# Side-chain requirements for binding a Ycf48/Hcf136-like protein

An exposed β-sheet poses a mixed chemical problem. Leucine and methionine side chains lie beside amides, charged groups and backbone atoms, and a partner that covers the nonpolar surface must also compensate the polar groups it shields from water. Here the sheet belongs to the Photosynthesis system II assembly factor Ycf48/Hcf136-like domain-containing protein from Bacteroidota, and the partner is a 94-residue minibinder.

Target sequence: MAQMIQYGGELIRIGIKKGSKSLEYSKDGGRNWYTRFSGSSTVGDFVDLLDQGNEILAVSTKGVCYSKDEGRNWQRRFQFTSSTGEFQMLQSHGNELLAQSSKGLFYSRDEGRNWHRRL

Starting binder sequence: SRARRERVIEEVAREAAEFTVPASDLPGSPEARRRALRAVRRVFREALRALPTRSEEEVEAEVARRLGRYGVDPEYAIFGFQVAFRRTRQALLQ

The two are predicted to dock like this:
């Protein structure tokens, strides 16, 4: 299932037309889609998106990434290690972020900068 | 539409169950694993249907309790359900 968020007056999704290195946006409820971000080596392929209000978080094939400008520019906040594996899903819960990989369930209490195993 | 909402809930519940209950973690026969997986899918489906009228806290507590019968840790059960709920809402935005 393609990952998509509502952000401001737009929908933003992991790209379908140009592939998962890109993000696309729609201003008309998903009828028409345009490129917002074409990709970069910093991000690799997007896997999941999460709206945090003041920023968008993403899980990618490289790590946890963030955008402070509605998905137009991205930086990597955390690079995966052999201990964490590659995160497949991301979710907010209370004052924590949770992420799952083949290595287990991980949590962060600092907006995805540091991650610790929970399960 | 109601029909579209039900199709989304079904798809999301299936996907969330498959990630929440890895087949290798379930004891017993292949049939027992299939029964557990179907049960977890049903729990997620019913929980997703309940949310318009019940609080998230109540639904999450029930999901954790019911999935505990299959050995799923409460935090992992809640995580799986929260991902499913978010994805259901997102899919219905189109």
């Amino acid at each position: 299932m393609a990952q998509m968020i509502q952000y401001g007056g737009e929908l933003i999704r992991i790209g379908i037309k140009k592939g998962s290195k890109s993000l696309e946006y729609s201003k008309d409820g998903g009828r028409n889609w345009y490129t917002r971000f074409s990709g970069s080596s910093t991000v690799g392929d997007f896997v999941d998106l999460l709206d945090q209000g003041n920023e968008i978080l993403a899980v990618s094939t490289k790590g946890v990434c963030y955008s402070k400008d509605e998905g137009r520019n991205w930086q990597r906040r955390f690079q995966f290690t052999s201990s964490t594996g590659e995160f497949q899903m991301l979710q907010s819960h209370g004052n924590e972020l949770l992420a799952q990989s083949s290595k287990g369930l991980f949590y962060s209490r600092d907006e995805g900068r540091n991650w610790h195993r929970r399960l | 539409s109601r029909a579209r909402r039900e199709r989304v809930i079904e798809e999301v519940a299936r996907e969330a169950a498959e990630f929440t209950v890895p087949a290798s973690d379930l004891p017993g026969s292949p049939e027992a694993r299939r029964r557990a997986l179907r049960a977890v899918r049903r729990v997620f489906r019913e929980a997703l249907r309940a949310l318009p009228t019940r609080s998230e806290e109540e639904v999450e507590a029930e999901v954790a309790r019911r999935l505990g019968r299959y050995g799923v840790d409460p935090e992992y059960a809640i995580f799986g359900f929260q991902v499913a709920f978010r994805r259901t809402r997102q899919a219905l935005l189109q």

All structures and binding effects described here are predictions, not experimental observations. The binder meets the target mainly through helix 4, flanked by loop residues and helix 1. Each mutant is made from, and compared with, the working design, the best sequence up to that point.

## The two ends of helix 4

E75Y leaves computed binding about level. In helix 4, binder Glu75 forms a salt bridge with target Arg118, whereas tyrosine hydrogen-bonds to that arginine and reaches target Leu105. The new packing may roughly offset the loss of the ion pair and of contacts elsewhere with target His93 and Gln6. The change is not kept.

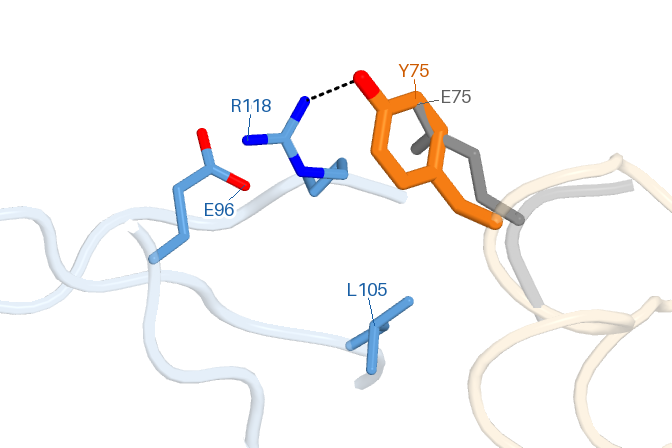
E75Y near target Glu96, Leu105 and Arg118, with the old side chain gray, the new one orange and target residues blue. These views use one predicted model apiece and draw its polar contacts as dashes; the text follows the consensus of the predictions, so the two can differ.

With E11F+L93Y, computed binding goes down sharply. Binder Glu11, in helix 1, only grazes target Met1, while Leu93, at the end of helix 4, rests against target Gln6 and Leu11. The mutant cannot be placed reliably on the target, so neither aromatic replacement can be singled out.

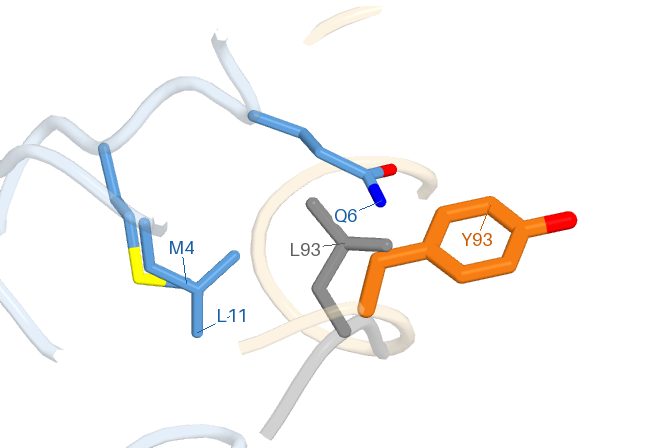
L93Y, overlaid on the earlier design's pose, with target Met4, Gln6 and Leu11.

D73K+Q94V is computed to be favorable. Both binder loop positions keep their partners, 73 against target Leu119 and 94 against target Met4. Binder Glu75, meanwhile, gives up its salt bridge with target Arg118 and meets Leu119. Valine may suit the nonpolar methionine better than glutamine does, but the contacts do not clearly explain the gain or apportion it. Both changes enter the working design.

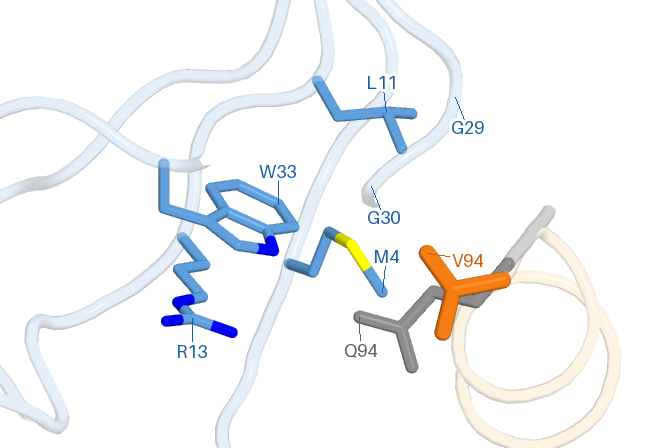
Q94V with target Met4, Leu11, Arg13 and Trp33.

E75I is superior by the score and is carried forward. Binder Glu75 now touches only target Leu119, whereas isoleucine lies against target His93, Leu98 and Leu105. A branched hydrocarbon probably suits this leucine-lined patch better than an unpaired carboxylate, even though binder Tyr76 loses target Gln100 and binder Arg87 loses target Gln3. The earlier tyrosine had a salt bridge to replace and reached less of the patch, which may explain the difference.

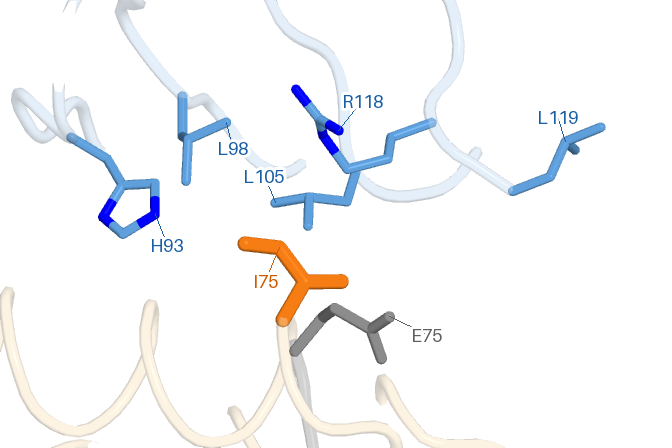
E75I with target His93, Leu98, Leu105, Arg118 and Leu119.

## The middle of helix 4

F79W is computed to be strongly unfavorable. Binder Phe79 nestles among target Met89, Gln91, Leu98, Ala99, Gln100 and Leu105, and with tryptophan no dependable complex is predicted. Since both side chains are aromatic and hydrophobic, the likely difficulty is shape: the larger indole may not fit a space that accommodates a phenyl ring.

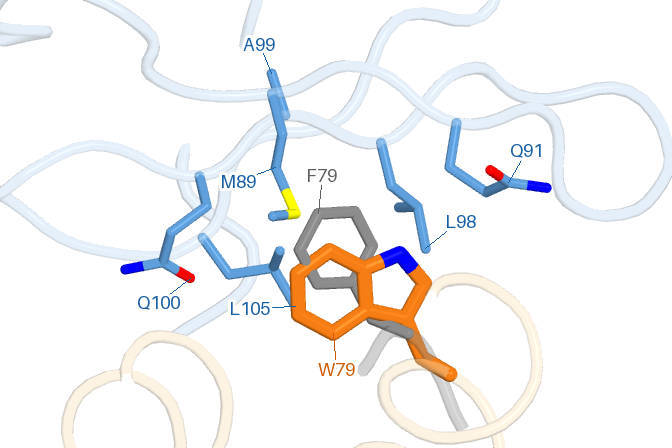
F79W among target Met89, Gln91, Leu98, Ala99, Gln100 and Leu105.

E15M+R86F is far inferior by the score. Binder Glu15 touches target Met1 from helix 1. Binder Arg86 pairs with target Asp48, leans on Leu50, and hydrogen-bonds to Gln91 and the backbones of Leu49 and Leu90. Phenylalanine can supply none of those polar bonds, a plausible cause, although the mutant's placement is uncertain and E15M may contribute.

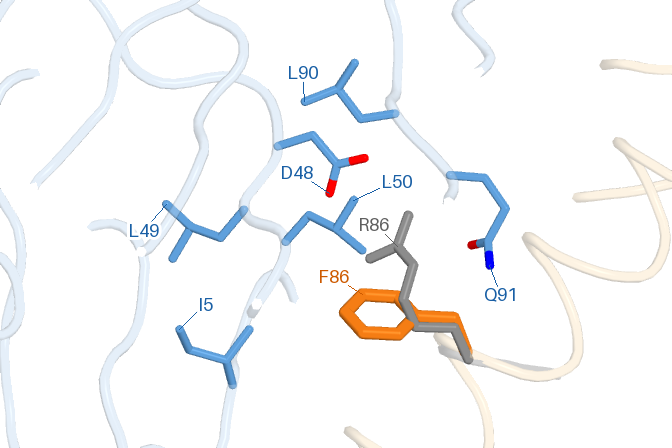
R86F, overlaid on the earlier design's pose, with target Asp48, Leu49, Leu50, Leu90 and Gln91.

Computed binding goes down steeply with V83A. Binder Val83 sits against target Met89 and Gln91; alanine still touches Met89, and backbone hydrogen bonds to Gln91 appear from binder positions 79 and 83. However, binder Gln82 and Arg86 lose their contacts with that glutamine, and binder Ile75 leaves target Leu98. The valine methyl groups seem to help seat the surrounding helix.

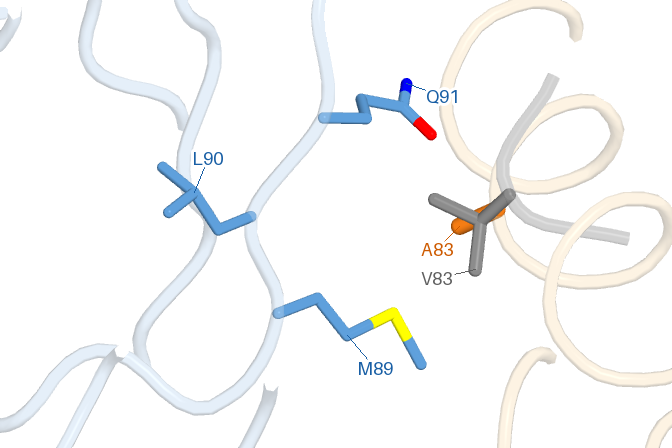
V83A beside target Met89, Leu90 and Gln91.

## The target's N-terminal segment and Asp48

L93K is computed to be highly unfavorable. Binder Leu93 covers target Gln6 and Leu11, and the lysine mutant has no well-defined bound arrangement. This single change shows that the end of the helix is sensitive, probably because a charged amine is costly to remove from water beside a leucine.

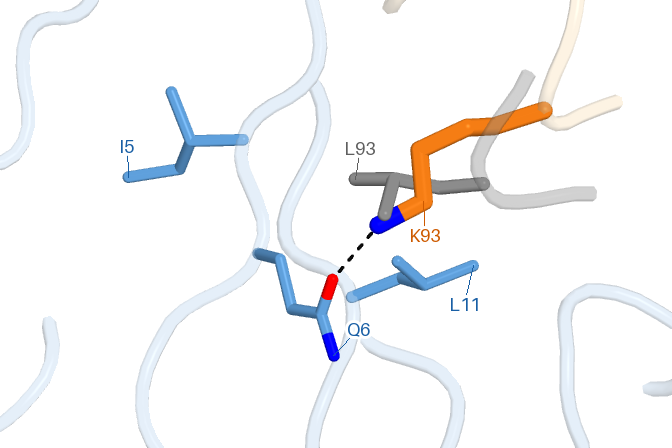
L93K with target Ile5, Gln6 and Leu11.

Q90I is inferior by the score. Binder Gln90 both touches target Met4 and hydrogen-bonds to its backbone. Isoleucine keeps the packing and adds target Ile5, but cannot make the bond, and binder Leu93 loses target Leu11. The added nonpolar contact apparently does not repay the loss of a directional link to the main chain.

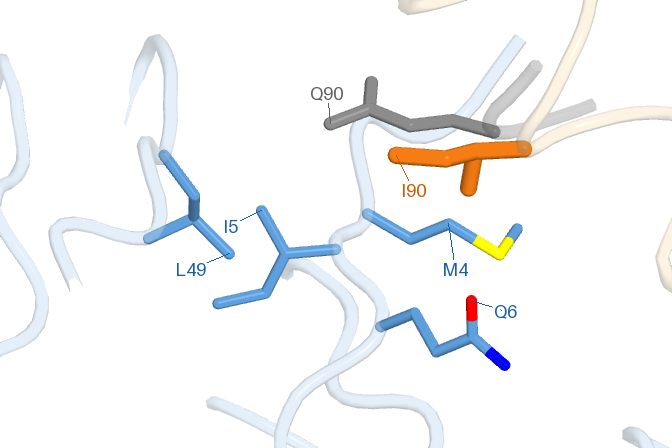
Q90I with target Met4, Ile5, Gln6 and Leu49.

With R87E, computed binding goes down by a wide margin. Binder Arg87 touches target Met1 and forms a salt bridge with Asp48. Glutamate keeps Met1 and bonds to the backbone of target Ala2, but the bridge is gone, and neighboring binder Arg86 loses its bond to target Leu49. Repulsion between the new carboxylate and Asp48 is a likely cause.

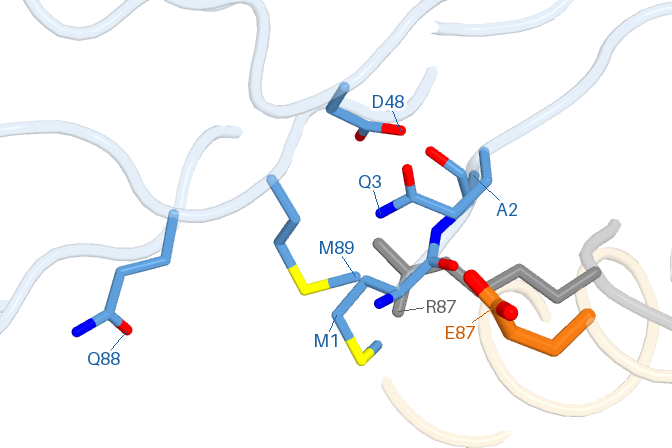
R87E with target Met1, Ala2, Gln3 and Asp48.

R87P+L93M is computed to be very unfavorable. Proline removes the binder charge that pairs with target Asp48 and may distort helix 4, while methionine puts a more flexible chain where leucine meets target Gln6 and Leu11. Proline is the more obvious suspect, but the changes are not separated and the mutant's contacts cannot be assigned.

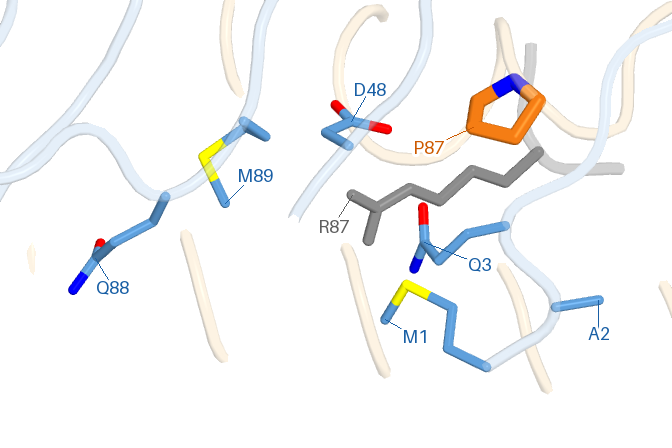
R87P, overlaid on the earlier design's pose, with target Met1, Gln3, Asp48 and Met89.

## Helices 1 and 4 across the central sheet

By the score, Q82E+V83Y is greatly inferior. Glutamate at binder position 82 preserves the contact with target Gln91 and the hydrogen bond to His93. Tyrosine at 83 keeps target Met89 but loses Gln91. Along the helix, binder Ile75 loses target Leu98, Phe79 loses target Ala99, and Arg87 loses its bridge to target Asp48. The bulky ring may displace the helix, although the new charge could also matter.

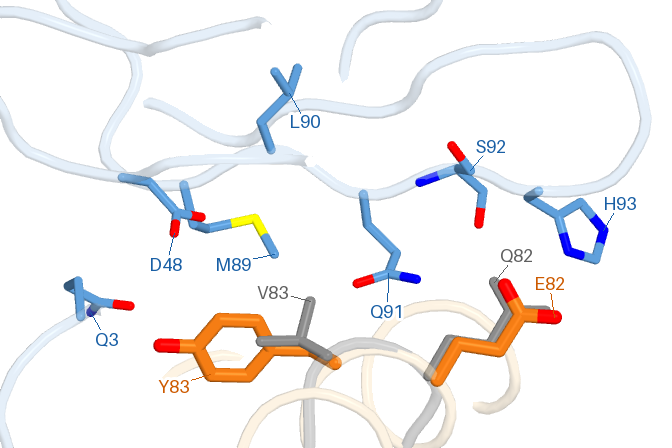
Q82E+V83Y with target Asp48, Met89, Gln91 and His93.

Computed binding goes down heavily with I9F+R87F. Binder Ile9, in helix 1, has no persistent target contact, so enlarging it might disturb the binder's own fold. At binder position 87, phenylalanine has no polar group to replace arginine's link to target Asp48. The predicted complex is too uncertain to distinguish these explanations.

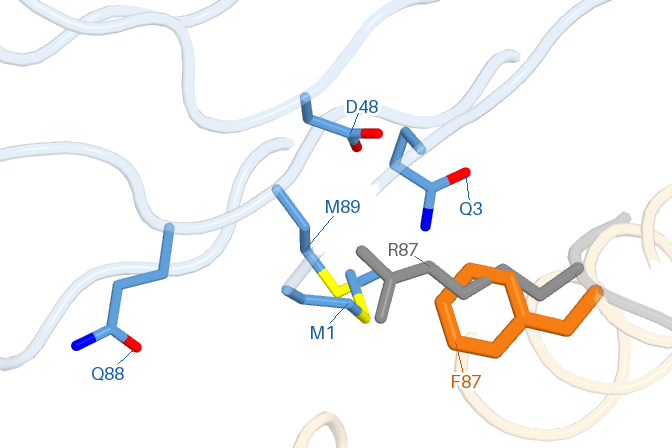
R87F with target Met1, Gln3, Asp48, Gln88 and Met89.

F79L+L93Y is computed to be strongly unfavorable. Of the broad target surface beneath binder Phe79, leucine retains only Leu98, whereas tyrosine at binder position 93 still meets target Gln6 and Leu11. New contacts with target Met1 and Gln3 do not compensate. An underfilled site at 79 is a reasonable inference, but L93Y also occurs in an earlier, much inferior mutant and cannot be cleared.

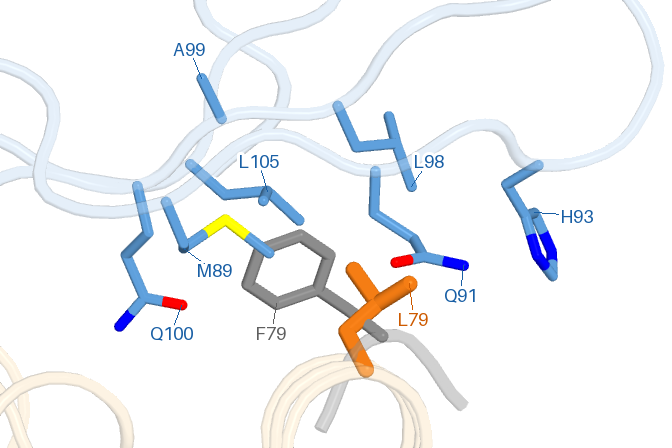
F79L among target Met89, Gln91, Leu98, Gln100 and Leu105.

I78N+R86N is far inferior by the score. Binder Ile78, in helix 4, only brushes target His93, while binder Arg86 holds the polar network around target Asp48. Asparagine can form hydrogen bonds, but it is neutral, probably too short to span that network, and less suited to a helix. No trustworthy placement emerges to show which change matters more.

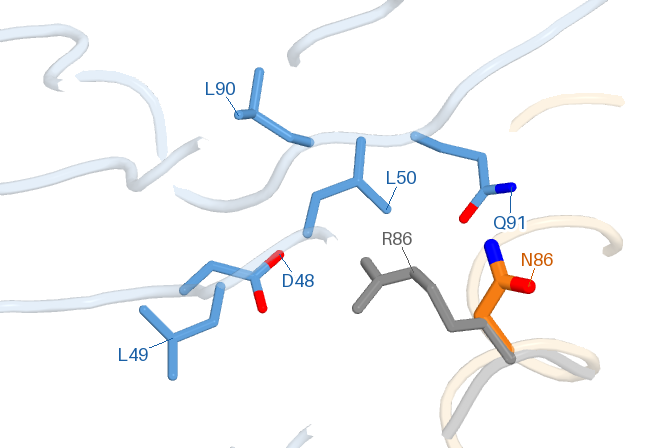
R86N, overlaid on the earlier design's pose, with target Asp48, Leu49, Leu50, Leu90 and Gln91.

For F19K+R86L, computed binding goes down greatly. Lysine introduces a charge where binder Phe19, in helix 1, lies against target Met89. Leucine at binder position 86 can reproduce neither the salt bridge to target Asp48 nor arginine's hydrogen bonds. Either loss could be damaging, and the mutant's bound geometry is unresolved.

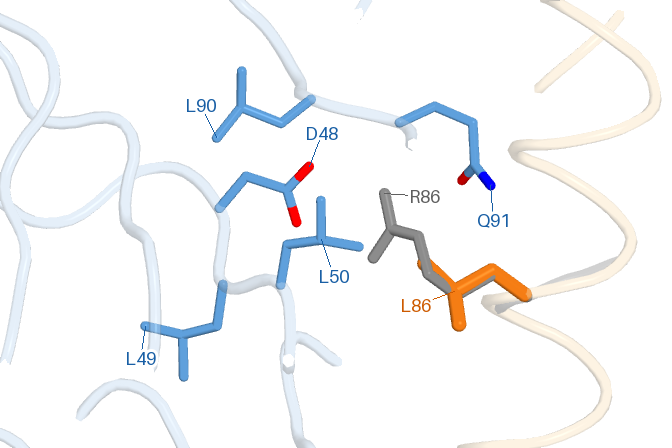
R86L, overlaid on the earlier design's pose, with target Asp48, Leu49, Leu50, Leu90 and Gln91.

With P22V+R87W, computed binding goes up greatly, and both changes are kept. Tryptophan at binder position 87 maintains the contact with target Met1 and replaces the salt bridge to Asp48 with a hydrogen bond. Its indole offers a broad nonpolar face together with an NH donor, which glutamate, proline and phenylalanine side chains lack. Elsewhere, binder Lys73 and Tyr76 gain bonds to the backbones of target Leu119 and Arg118, respectively, and binder Leu93 reaches target Met4. Binder position 22 has no lasting target contact before or after, but removing proline may stabilize helix 1, so the credit belongs to the pair.

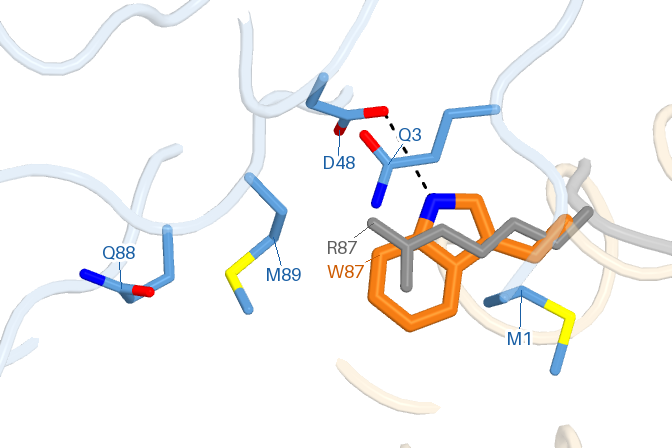
R87W with target Met1, Gln3, Asp48, Gln88 and Met89.

## The interface as a whole

The best design overall carries P22V+D73K+E75I+R87W+Q94V. It is far superior to the start by the score, and its interface is predicted with confidence.

Final binder sequence: SRARRERVIEEVAREAAEFTVVASDLPGSPEARRRALRAVRRVFREALRALPTRSEEEVEAEVARRLGRYGVKPIYAIFGFQVAFRWTRQALLV

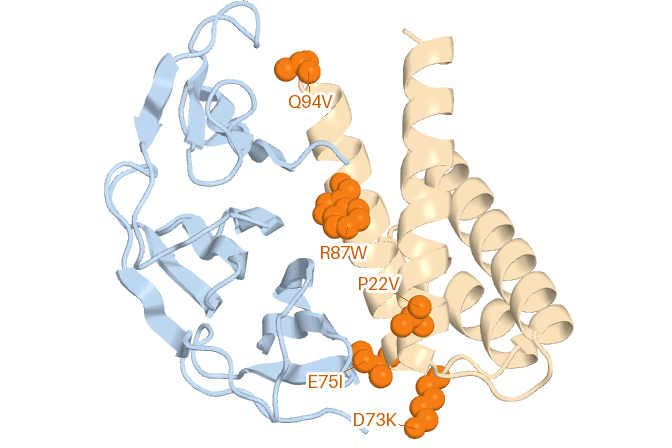
The final complex, with the target pale blue, the binder pale orange and side chains that differ from the start as orange spheres.

The predictions favor a helix whose center fits the sheet closely, with binder Phe79 among target Met89, Leu98 and Leu105, and binder Val83 against target Met89 and Gln91. Size appears critical, since tryptophan at 79 and alanine at 83 are each strongly disfavored alone. Toward the ends of the helix, aliphatic side chains are preferred: binder Ile75 beside target Leu98 and Leu105, and binder Leu93, rather than lysine, beside target Leu11. Binder Val22, Lys73 and Val94 are supported only as members of paired changes.

The predictions also favor hydrogen-bond donors opposite the target's Asp48 and exposed backbone. Binder Arg86 links both, and every mutant replacing it fares much worse, though each carries a second change. Binder Gln90 bonds to the backbone of target Met4, and position 87 appears to need a donor for target Asp48, supplied by tryptophan in the best design. What the predictions counsel against is an acid facing Asp48, a resized side chain in the snug center, or a purely nonpolar group in place of these polar links.